# Mutational analysis of a minibinder against a histidine triad protein

The starting design is an 85-residue helical minibinder with no settled position on its target, a histidine triad nucleotide-binding protein from the Parcubacteria group. All structures and outcomes here are computed, not measured, and real binding may differ.

Target sequence: MTQPDPACLFCRIVAGEIPSTPVYRDTQLYVFPDVHPRAPVHLLIVPIEHLLPSIAEMSEKHIGLVGQMVYRAKLLAEEQGIAADGYRLVFNVRQHGGQEVDHVHLHLLGGQPLGRLG

Starting design: HYRRLSKEKFEKALKLLKEEYKKEKSLAKKFGEKLLIGIVVSIGYGIDAKEAYEAFIEHKKIKDEKDKKGLKKLIKKAEEFFKKQ

Predicted starting complex, target first:
Amino acid sequence: MTQPDPACLFCRIVAGEIPSTPVYRDTQLYVFPDVHPRAPVHLLIVPIEHLLPSIAEMSEKHIGLVGQMVYRAKLLAEEQGIAADGYRLVFNVRQHGGQEVDHVHLHLLGGQPLGRLG
Amino acid sequence: HYRRLSKEKFEKALKLLKEEYKKEKSLAKKFGEKLLIGIVVSIGYGIDAKEAYEAFIEHKKIKDEKDKKGLKKLIKKAEEFFKKQ
Repeated sequence: MTQPDPACLFCRIVAGEIPSTPVYRDTQLYVFPDVHPRAPVHLLIVPIEHLLPSIAEMSEKHIGLVGQMVYRAKLLAEEQGIAADGYRLVFNVRQHGGQEVDHVHLHLLGGQPLGRLG
Repeated sequence: HYRRLSKEKFEKALKLLKEEYKKEKSLAKKFGEKLLIGIVVSIGYGIDAKEAYEAFIEHKKIKDEKDKKGLKKLIKKAEEFFKKQ
């Protein structure tokens, strides 16, 4: 998105207008804890630009971005000390998938046994 | 039922809350429009008012008691707006 959506929660967080605890930041990605964590480690990996609202709208040009999000999650799992026991990576896609913010984001969940899918 | 923040609701809330924010001259001078936008979007997405208050206090390092009171008033006004729809 060449113009950030003023009503987008994640755009406001990335811009520093809404408080968050930075865990990682580079030119493409910002990572911060979910405010309502579902596990001892619950991080959101978010592209800084509002380029992609949902995985449902992904095209080939977004493969690199999504790959970097997943790779960063793997590195963060190592840094958070949850790699050995395991973790879950989740993209919620649209309403039935539980997506609440139309700015693509990857959940990294771990630090305890996680429940069954579905 | 998830709460979503439309551009229309955002703009209406921002317009209303700007009038209240002008009354909080110390907050407005220190933190500008970015604080107000942050409040509107946070509450508009359904973030709990107490959690938002505590997060803004900590993040902006607000120590002045009048500013804390003004922040609480603004958050309460935003909450009331979004409850009415």

Each mutant is made from, and compared with, the best design so far, the incumbent. Residues belong to the binder unless assigned to the target.

## 1. Position 4

The first mutation is glutamine in place of Arg4, and the mutant is predicted to bind about as tightly as the incumbent. The N-terminal loop loses a positive charge, but neither design docks reliably, so little can be learned about this residue. The starting design stays.

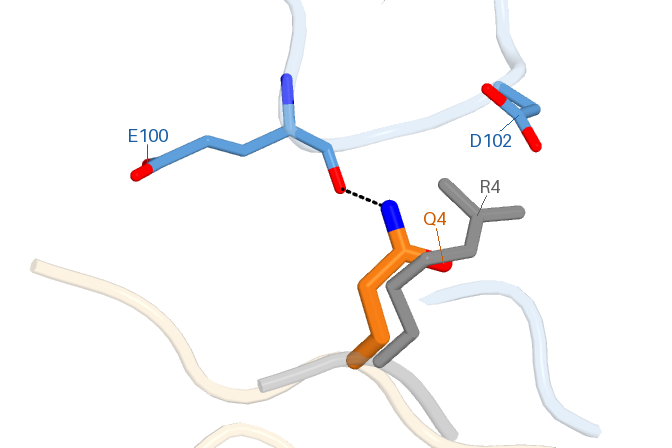
Glutamine in place of Arg4 by target Glu100 and Asp102, with the old side chain gray, the new one orange and target residues blue. Throughout, dashed lines are the polar contacts of just the one model drawn; the text goes by what most predictions agree on, which may be fewer bonds.

## 2. Positions 4, 42 and 45

Predicted affinity with lysine in place of Arg4, glutamate in place of Ser42 and phenylalanine in place of Tyr45 turns out lower. Helix 3 gains a charge and loses hydroxyl groups, but without a reliable pose no contact explains the decline.

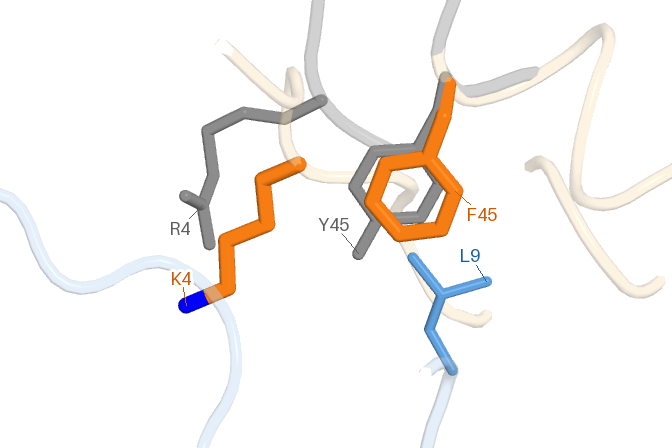
Phenylalanine at 45 and lysine at 4 with target Leu9, the old binder overlaid on the new pose.

## 3. Position 56

The computed binding outcome for lysine in place of Phe56 is a loss. A flexible, charged chain replaces an aromatic ring on helix 4, and the binder's placement remains uncertain.

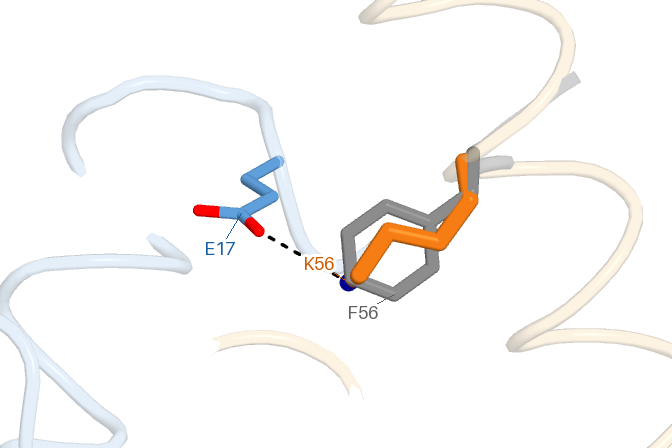
Lysine at 56 with target Glu17, the old binder overlaid on the new pose.

## 4. Positions 10 and 45

With tyrosine in place of Phe10 and asparagine in place of Tyr45, the mutant is predicted to bind more loosely. Both sites, on helices 1 and 3, become more polar, but there is still no dependable interface to interpret.

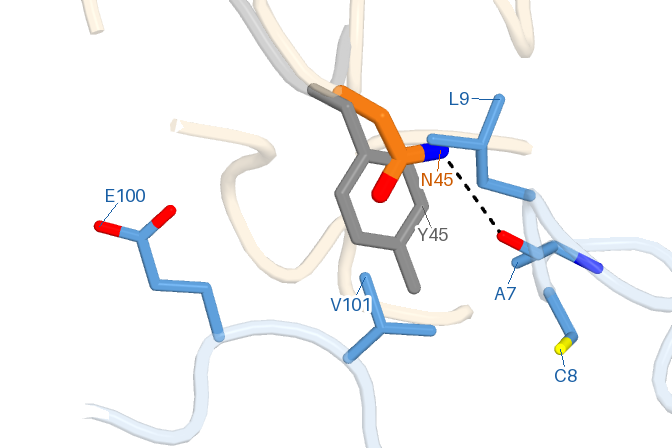
Asparagine at 45 with target Ala7, Leu9 and Val101.

## 5. Positions 2, 45 and 56

Modelled affinity falls with lysine in place of Tyr2 and leucine in place of both Tyr45 and Phe56. Three aromatic rings disappear together from a binder that remains unplaced, so none can be singled out.

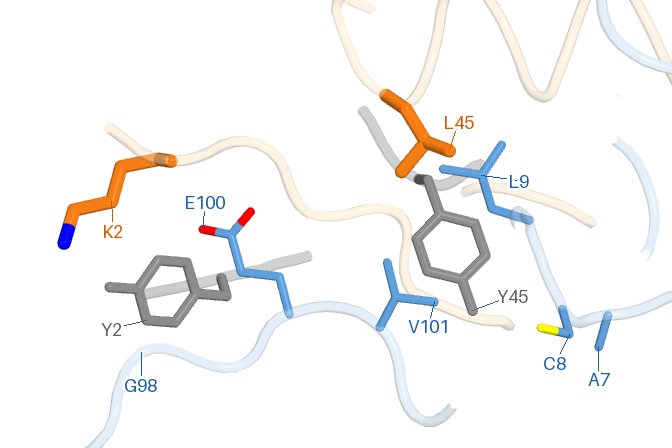
Leucine at 45 and lysine at 2 with target Leu9, Glu100 and Val101.

## 6. Position 38

The predicted outcome for alanine in place of Gly38 is a large gain. The binder now adopts a well-defined pose, with Ala38 on helix 3 resting against target Glu17. Alanine favors helices far more than glycine does, so the added methyl group may both steady the helix and supply a small packing surface. This mutant becomes the incumbent.

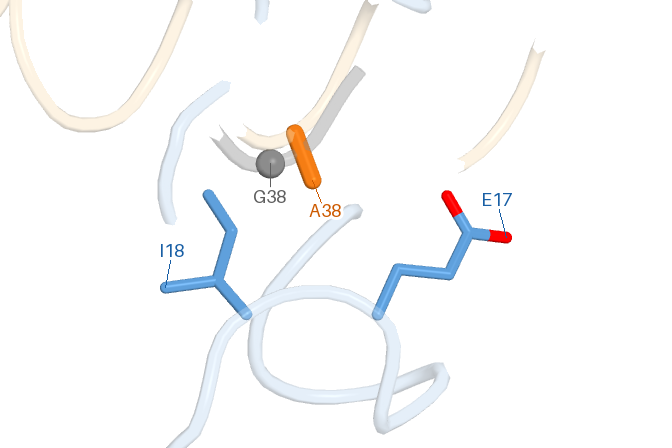
Alanine at 38 with target Glu17 and Ile18.

## 7. Position 56

Here the mutation is tyrosine in place of Phe56, and the binder is predicted to be about as tight as the incumbent. Either ring lies against target Pro19, and Ser42 now packs against target Ile18. Aromatic faces pair well with proline, and the extra hydroxyl seems to matter little. Phe56 is retained.

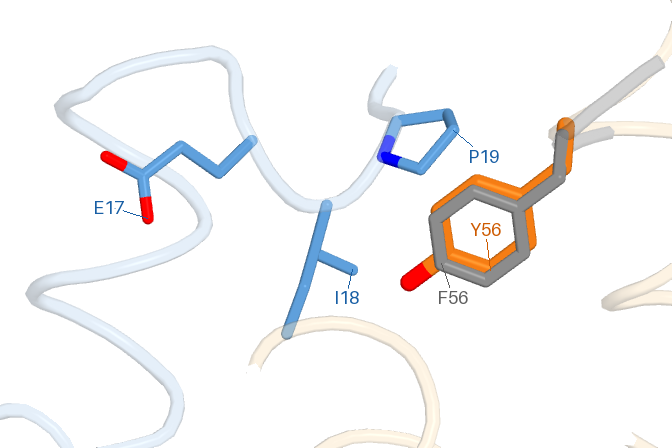
Tyrosine at 56 with target Glu17, Ile18 and Pro19.

## 8. Position 55

Predicted affinity with leucine in place of Ala55 turns out much lower. Ala55, on helix 4, sits against target Pro19, whereas the mutant loses its defined pose. Leucine's branched side chain may be hard to accommodate there.

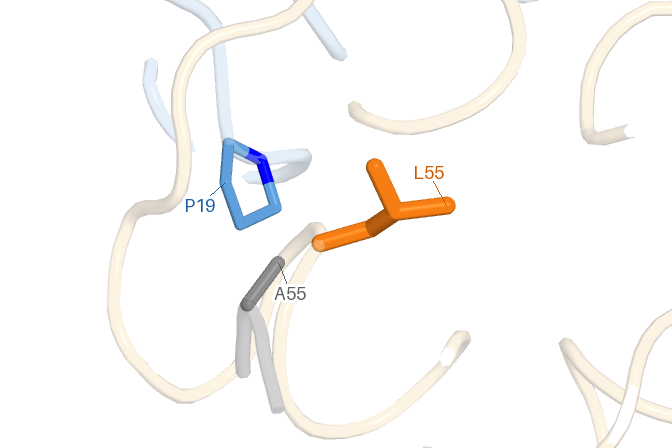
Leucine at 55 with target Pro19, the mutant overlaid on the earlier design's pose.

## 9. Positions 4, 37 and 42

For glutamine in place of Arg4, valine in place of Ile37 and glutamate in place of Ser42, the computed outcome is a large loss. The mutant no longer docks reliably. In the incumbent, Arg4 forms a salt bridge with target Asp102, lies along target Glu100 and hydrogen-bonds to the target backbone at Gln99 and Glu100. Ile37 only grazes target Pro6 and Arg12, and Ser42 target Ile18. Neutral glutamine cannot keep the salt bridge, a plausible but unisolated cause.

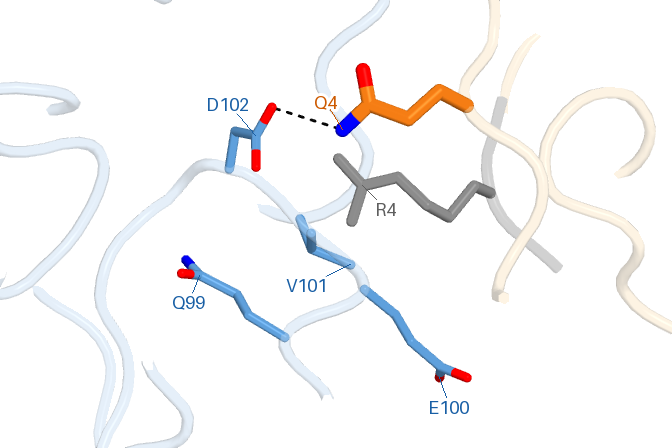
Glutamine at 4 with target Gln99, Glu100 and Asp102.

## 10. Positions 4, 10 and 41

This mutant carries valine in place of both Arg4 and Phe10, and glutamine in place of Val41, and is predicted to bind far more loosely. The pose dissolves. Besides the Arg4 contacts, the mutations disturb Phe10, which covers target Pro6 and Ala7, and Val41, which nestles among target Ala7, Leu9, Arg12 and Ile18. A polar amide probably suits that largely nonpolar patch poorly, though any of the three could be responsible.

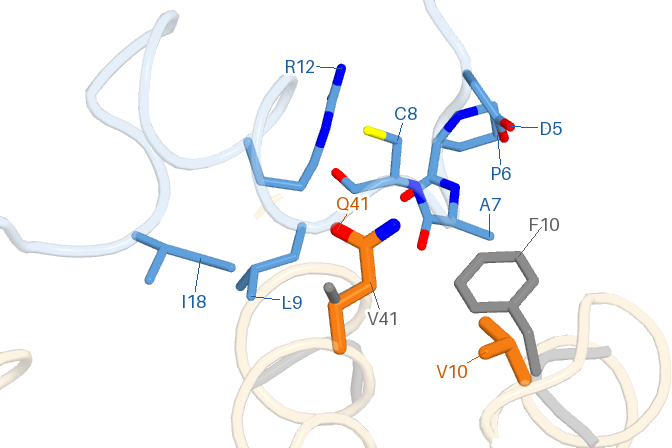
Glutamine at 41 and valine at 10 with target Pro6, Ala7, Leu9 and Ile18, the mutant overlaid on the earlier design's pose.

## 11. Positions 45 and 60

Modelled affinity with arginine in place of both Tyr45 and Lys60 drops sharply, and the placement becomes uncertain. Tyr45 had packed against target Leu9 and Val101, while Lys60 only brushed target Gly16 and Glu17. Putting a charge on the hydrophobic contact is the likelier cause.

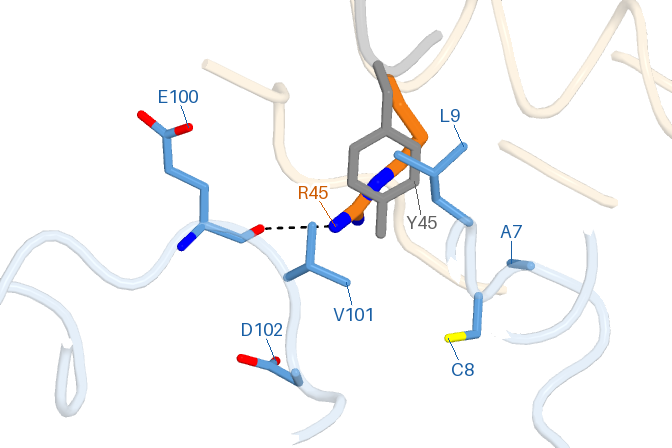
Arginine at 45 with target Leu9, Glu100 and Val101.

## 12. Positions 42 and 55

The predicted outcome for tyrosine in place of Ser42 and lysine in place of Ala55 is a wash. Tyr42 makes fuller contact with target Ile18 and Lys55 still meets target Pro19, but Tyr2 leaves target Leu9 and Phe10, perhaps cancelling any benefit. Since lysine fits here, size alone cannot explain the earlier leucine result. The incumbent stays.

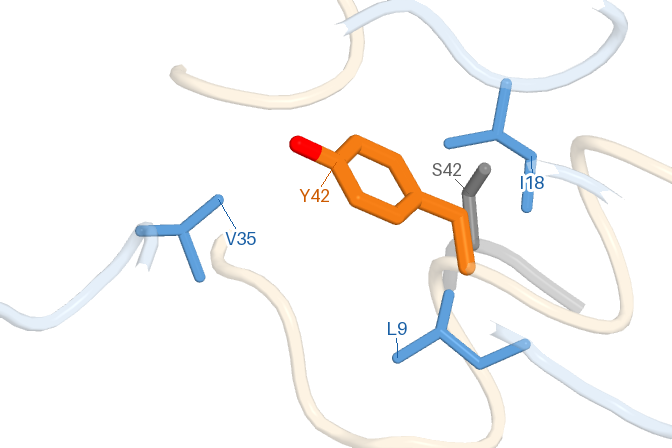
Tyrosine at 42 with target Leu9, Ile18 and Val35.

## 13. Positions 38 and 56

With serine in place of Ala38 and threonine in place of Phe56, the binder is predicted to be much looser. Packing against target Glu17 and Pro19, respectively, dwindles to glancing contact. Both new residues are small and polar, and probably replace the nonpolar surfaces poorly.

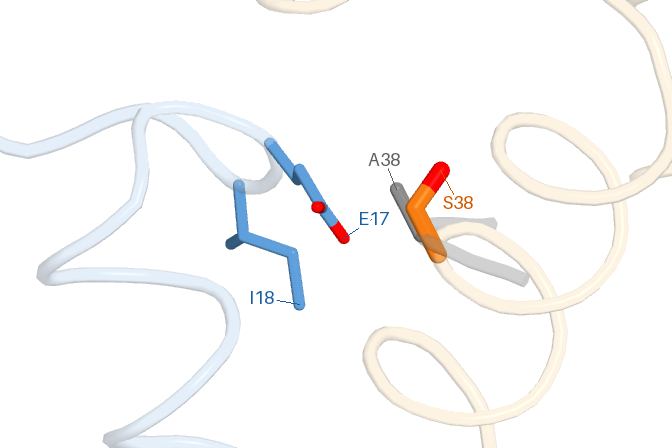
Serine at 38 with target Glu17 and Ile18.

## 14. Positions 9 and 60

Predicted affinity with glutamate in place of Lys9 and tyrosine in place of Lys60 turns out much higher. Where Lys60 skimmed the target, Tyr60 hydrogen-bonds to the backbone of target Glu17, its rigid ring presumably holding the hydroxyl in position. Position 9, on helix 1, makes no lasting target contact in either form. The new bond is the visible explanation, although the charge reversal may contribute. Both mutations are carried forward.

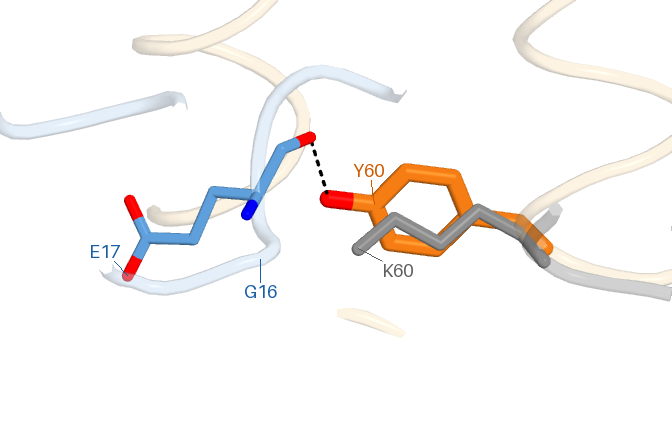
Tyrosine at 60 with target Gly16 and Glu17.

## 15. Positions 10, 37 and 60

For asparagine in place of Phe10, tyrosine in place of Ile37 and phenylalanine in place of Tyr60, the computed outcome is a large loss. No reliable pose survives. The mutant gives up the ring over target Pro6 and Ala7 and the hydroxyl that can bond to target Glu17, while adding bulk at 37. These effects cannot be separated.

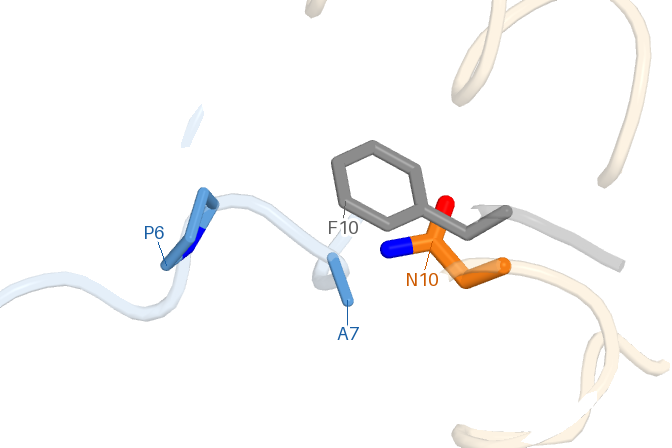
Asparagine at 10 with target Pro6 and Ala7.

## 16. Positions 21, 28 and 55

The mutations are tryptophan in place of Tyr21, glutamine in place of Ala28 and serine in place of Ala55, and the binder is predicted to be tighter. Positions 21 and 28, on helices 1 and 2, have no steady contact with the target, and Ser55 meets target Pro19 as alanine did. The contacts therefore do not explain the gain. All three enter the incumbent.

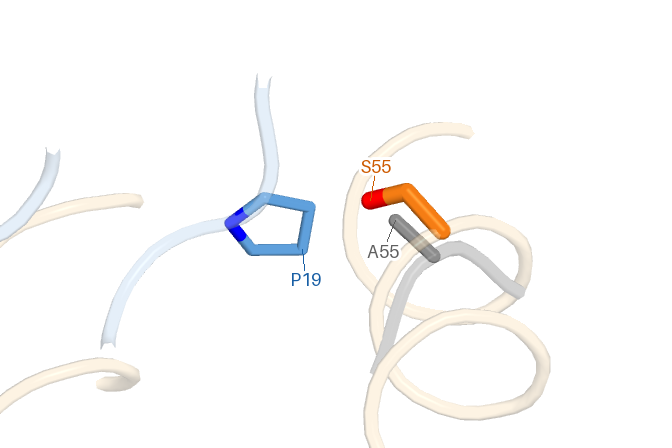
Serine at 55 with target Pro19.

## 17. Position 45

Modelled affinity with arginine alone in place of Tyr45 is much lower. Tyr45 packs against target Leu9 and Val101 and, in this incumbent, hydrogen-bonds to the backbone of target Ala7. Arginine keeps only the Leu9 contact and bonds instead to the backbone of target Glu100, while Arg4 loses its packing there. The new bond apparently cannot compensate for tyrosine's combination of ring and hydroxyl.

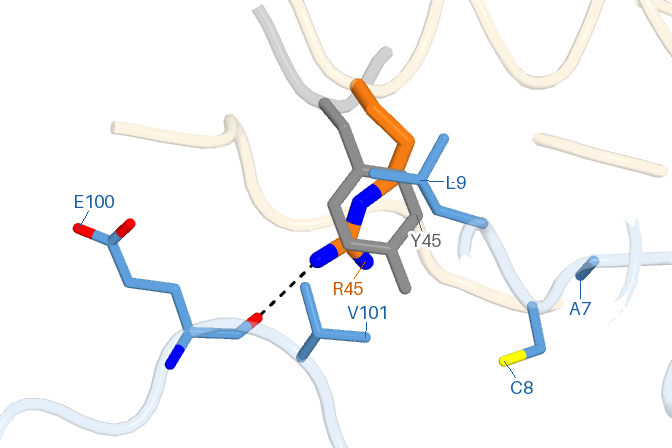
Arginine at 45 with target Ala7, Leu9, Glu100 and Val101.

## 18. Positions 10 and 45

The predicted outcome for asparagine in place of Phe10 and valine in place of Tyr45 is a loss. Asn10 retains target Ala7 but not Pro6. Val45 retains target Leu9 but loses target Val101 and the backbone hydrogen bond. Both side chains appear too short to span their patches.

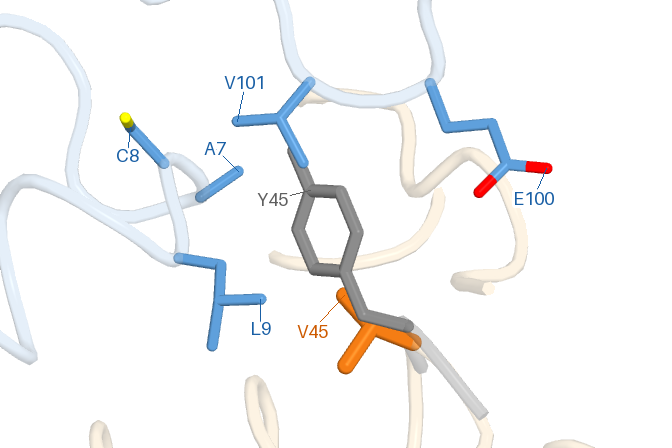
Valine at 45 with target Ala7, Leu9 and Val101.

## 19. Position 56

With valine in place of Phe56, the binder is predicted to be far looser. Valine loses hold of target Pro19, and the interface shifts: His1 gains contacts with target Asp34 and His36, and His59 with target Gly16, while Arg4 and Ala38 lose their packing against target Glu100 and Glu17. Hydrophobicity alone seems insufficient here without a broad ring.

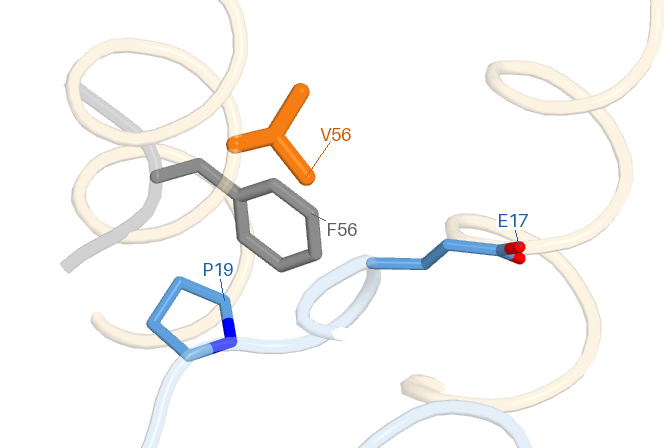
Valine at 56 with target Glu17 and Pro19.

## The final design and what the target favors

The best design is mutant 16, which carries Glu9, Trp21, Gln28, Ala38, Ser55 and Tyr60. It docks in a well-defined pose and is predicted to bind far better than the start.

Final design: HYRRLSKEEFEKALKLLKEEWKKEKSLQKKFGEKLLIAIVVSIGYGIDAKEAYESFIEHYKIKDEKDKKGLKKLIKKAEEFFKKQ

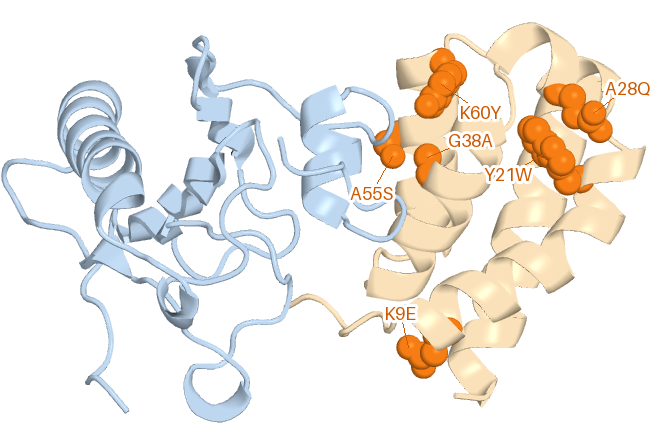
The final complex, with the target pale blue, the binder pale orange and side chains that differ from the start as orange spheres.

The predictions favor a binder that covers the target's exposed loops with nonpolar side chains and hydrogen-bonds to their backbone. On helix 3, that means alanine at 38 against target Glu17, valine at 41 among target Ala7, Leu9, Arg12 and Ile18, and tyrosine at 45 spanning target Leu9 and Val101 while bonding to Ala7. On helix 4, they favor phenylalanine or tyrosine at 56 against target Pro19, with serine or alanine at 55, and with His59 and Tyr60 bonding to the backbone of target Gly16 and Glu17, respectively.

Near the N-terminus, His1 bonds to target His36 and Glu100, Tyr2 packs against target Leu9, Phe10, Val35, Glu100 and Val101, Arg4 pairs with target Asp102, and the binder's Phe10 covers target Pro6 and Ala7. These contacts look worth preserving, although their individual worth is untested in a docked design.

The predictions most clearly disfavor glycine at 38, arginine at 45, leucine at 55 and valine at 56. Combined mutants also argue, less directly, against small or polar replacements at 10, 45 and 56, a polar residue at 41 and removing the charge at 4.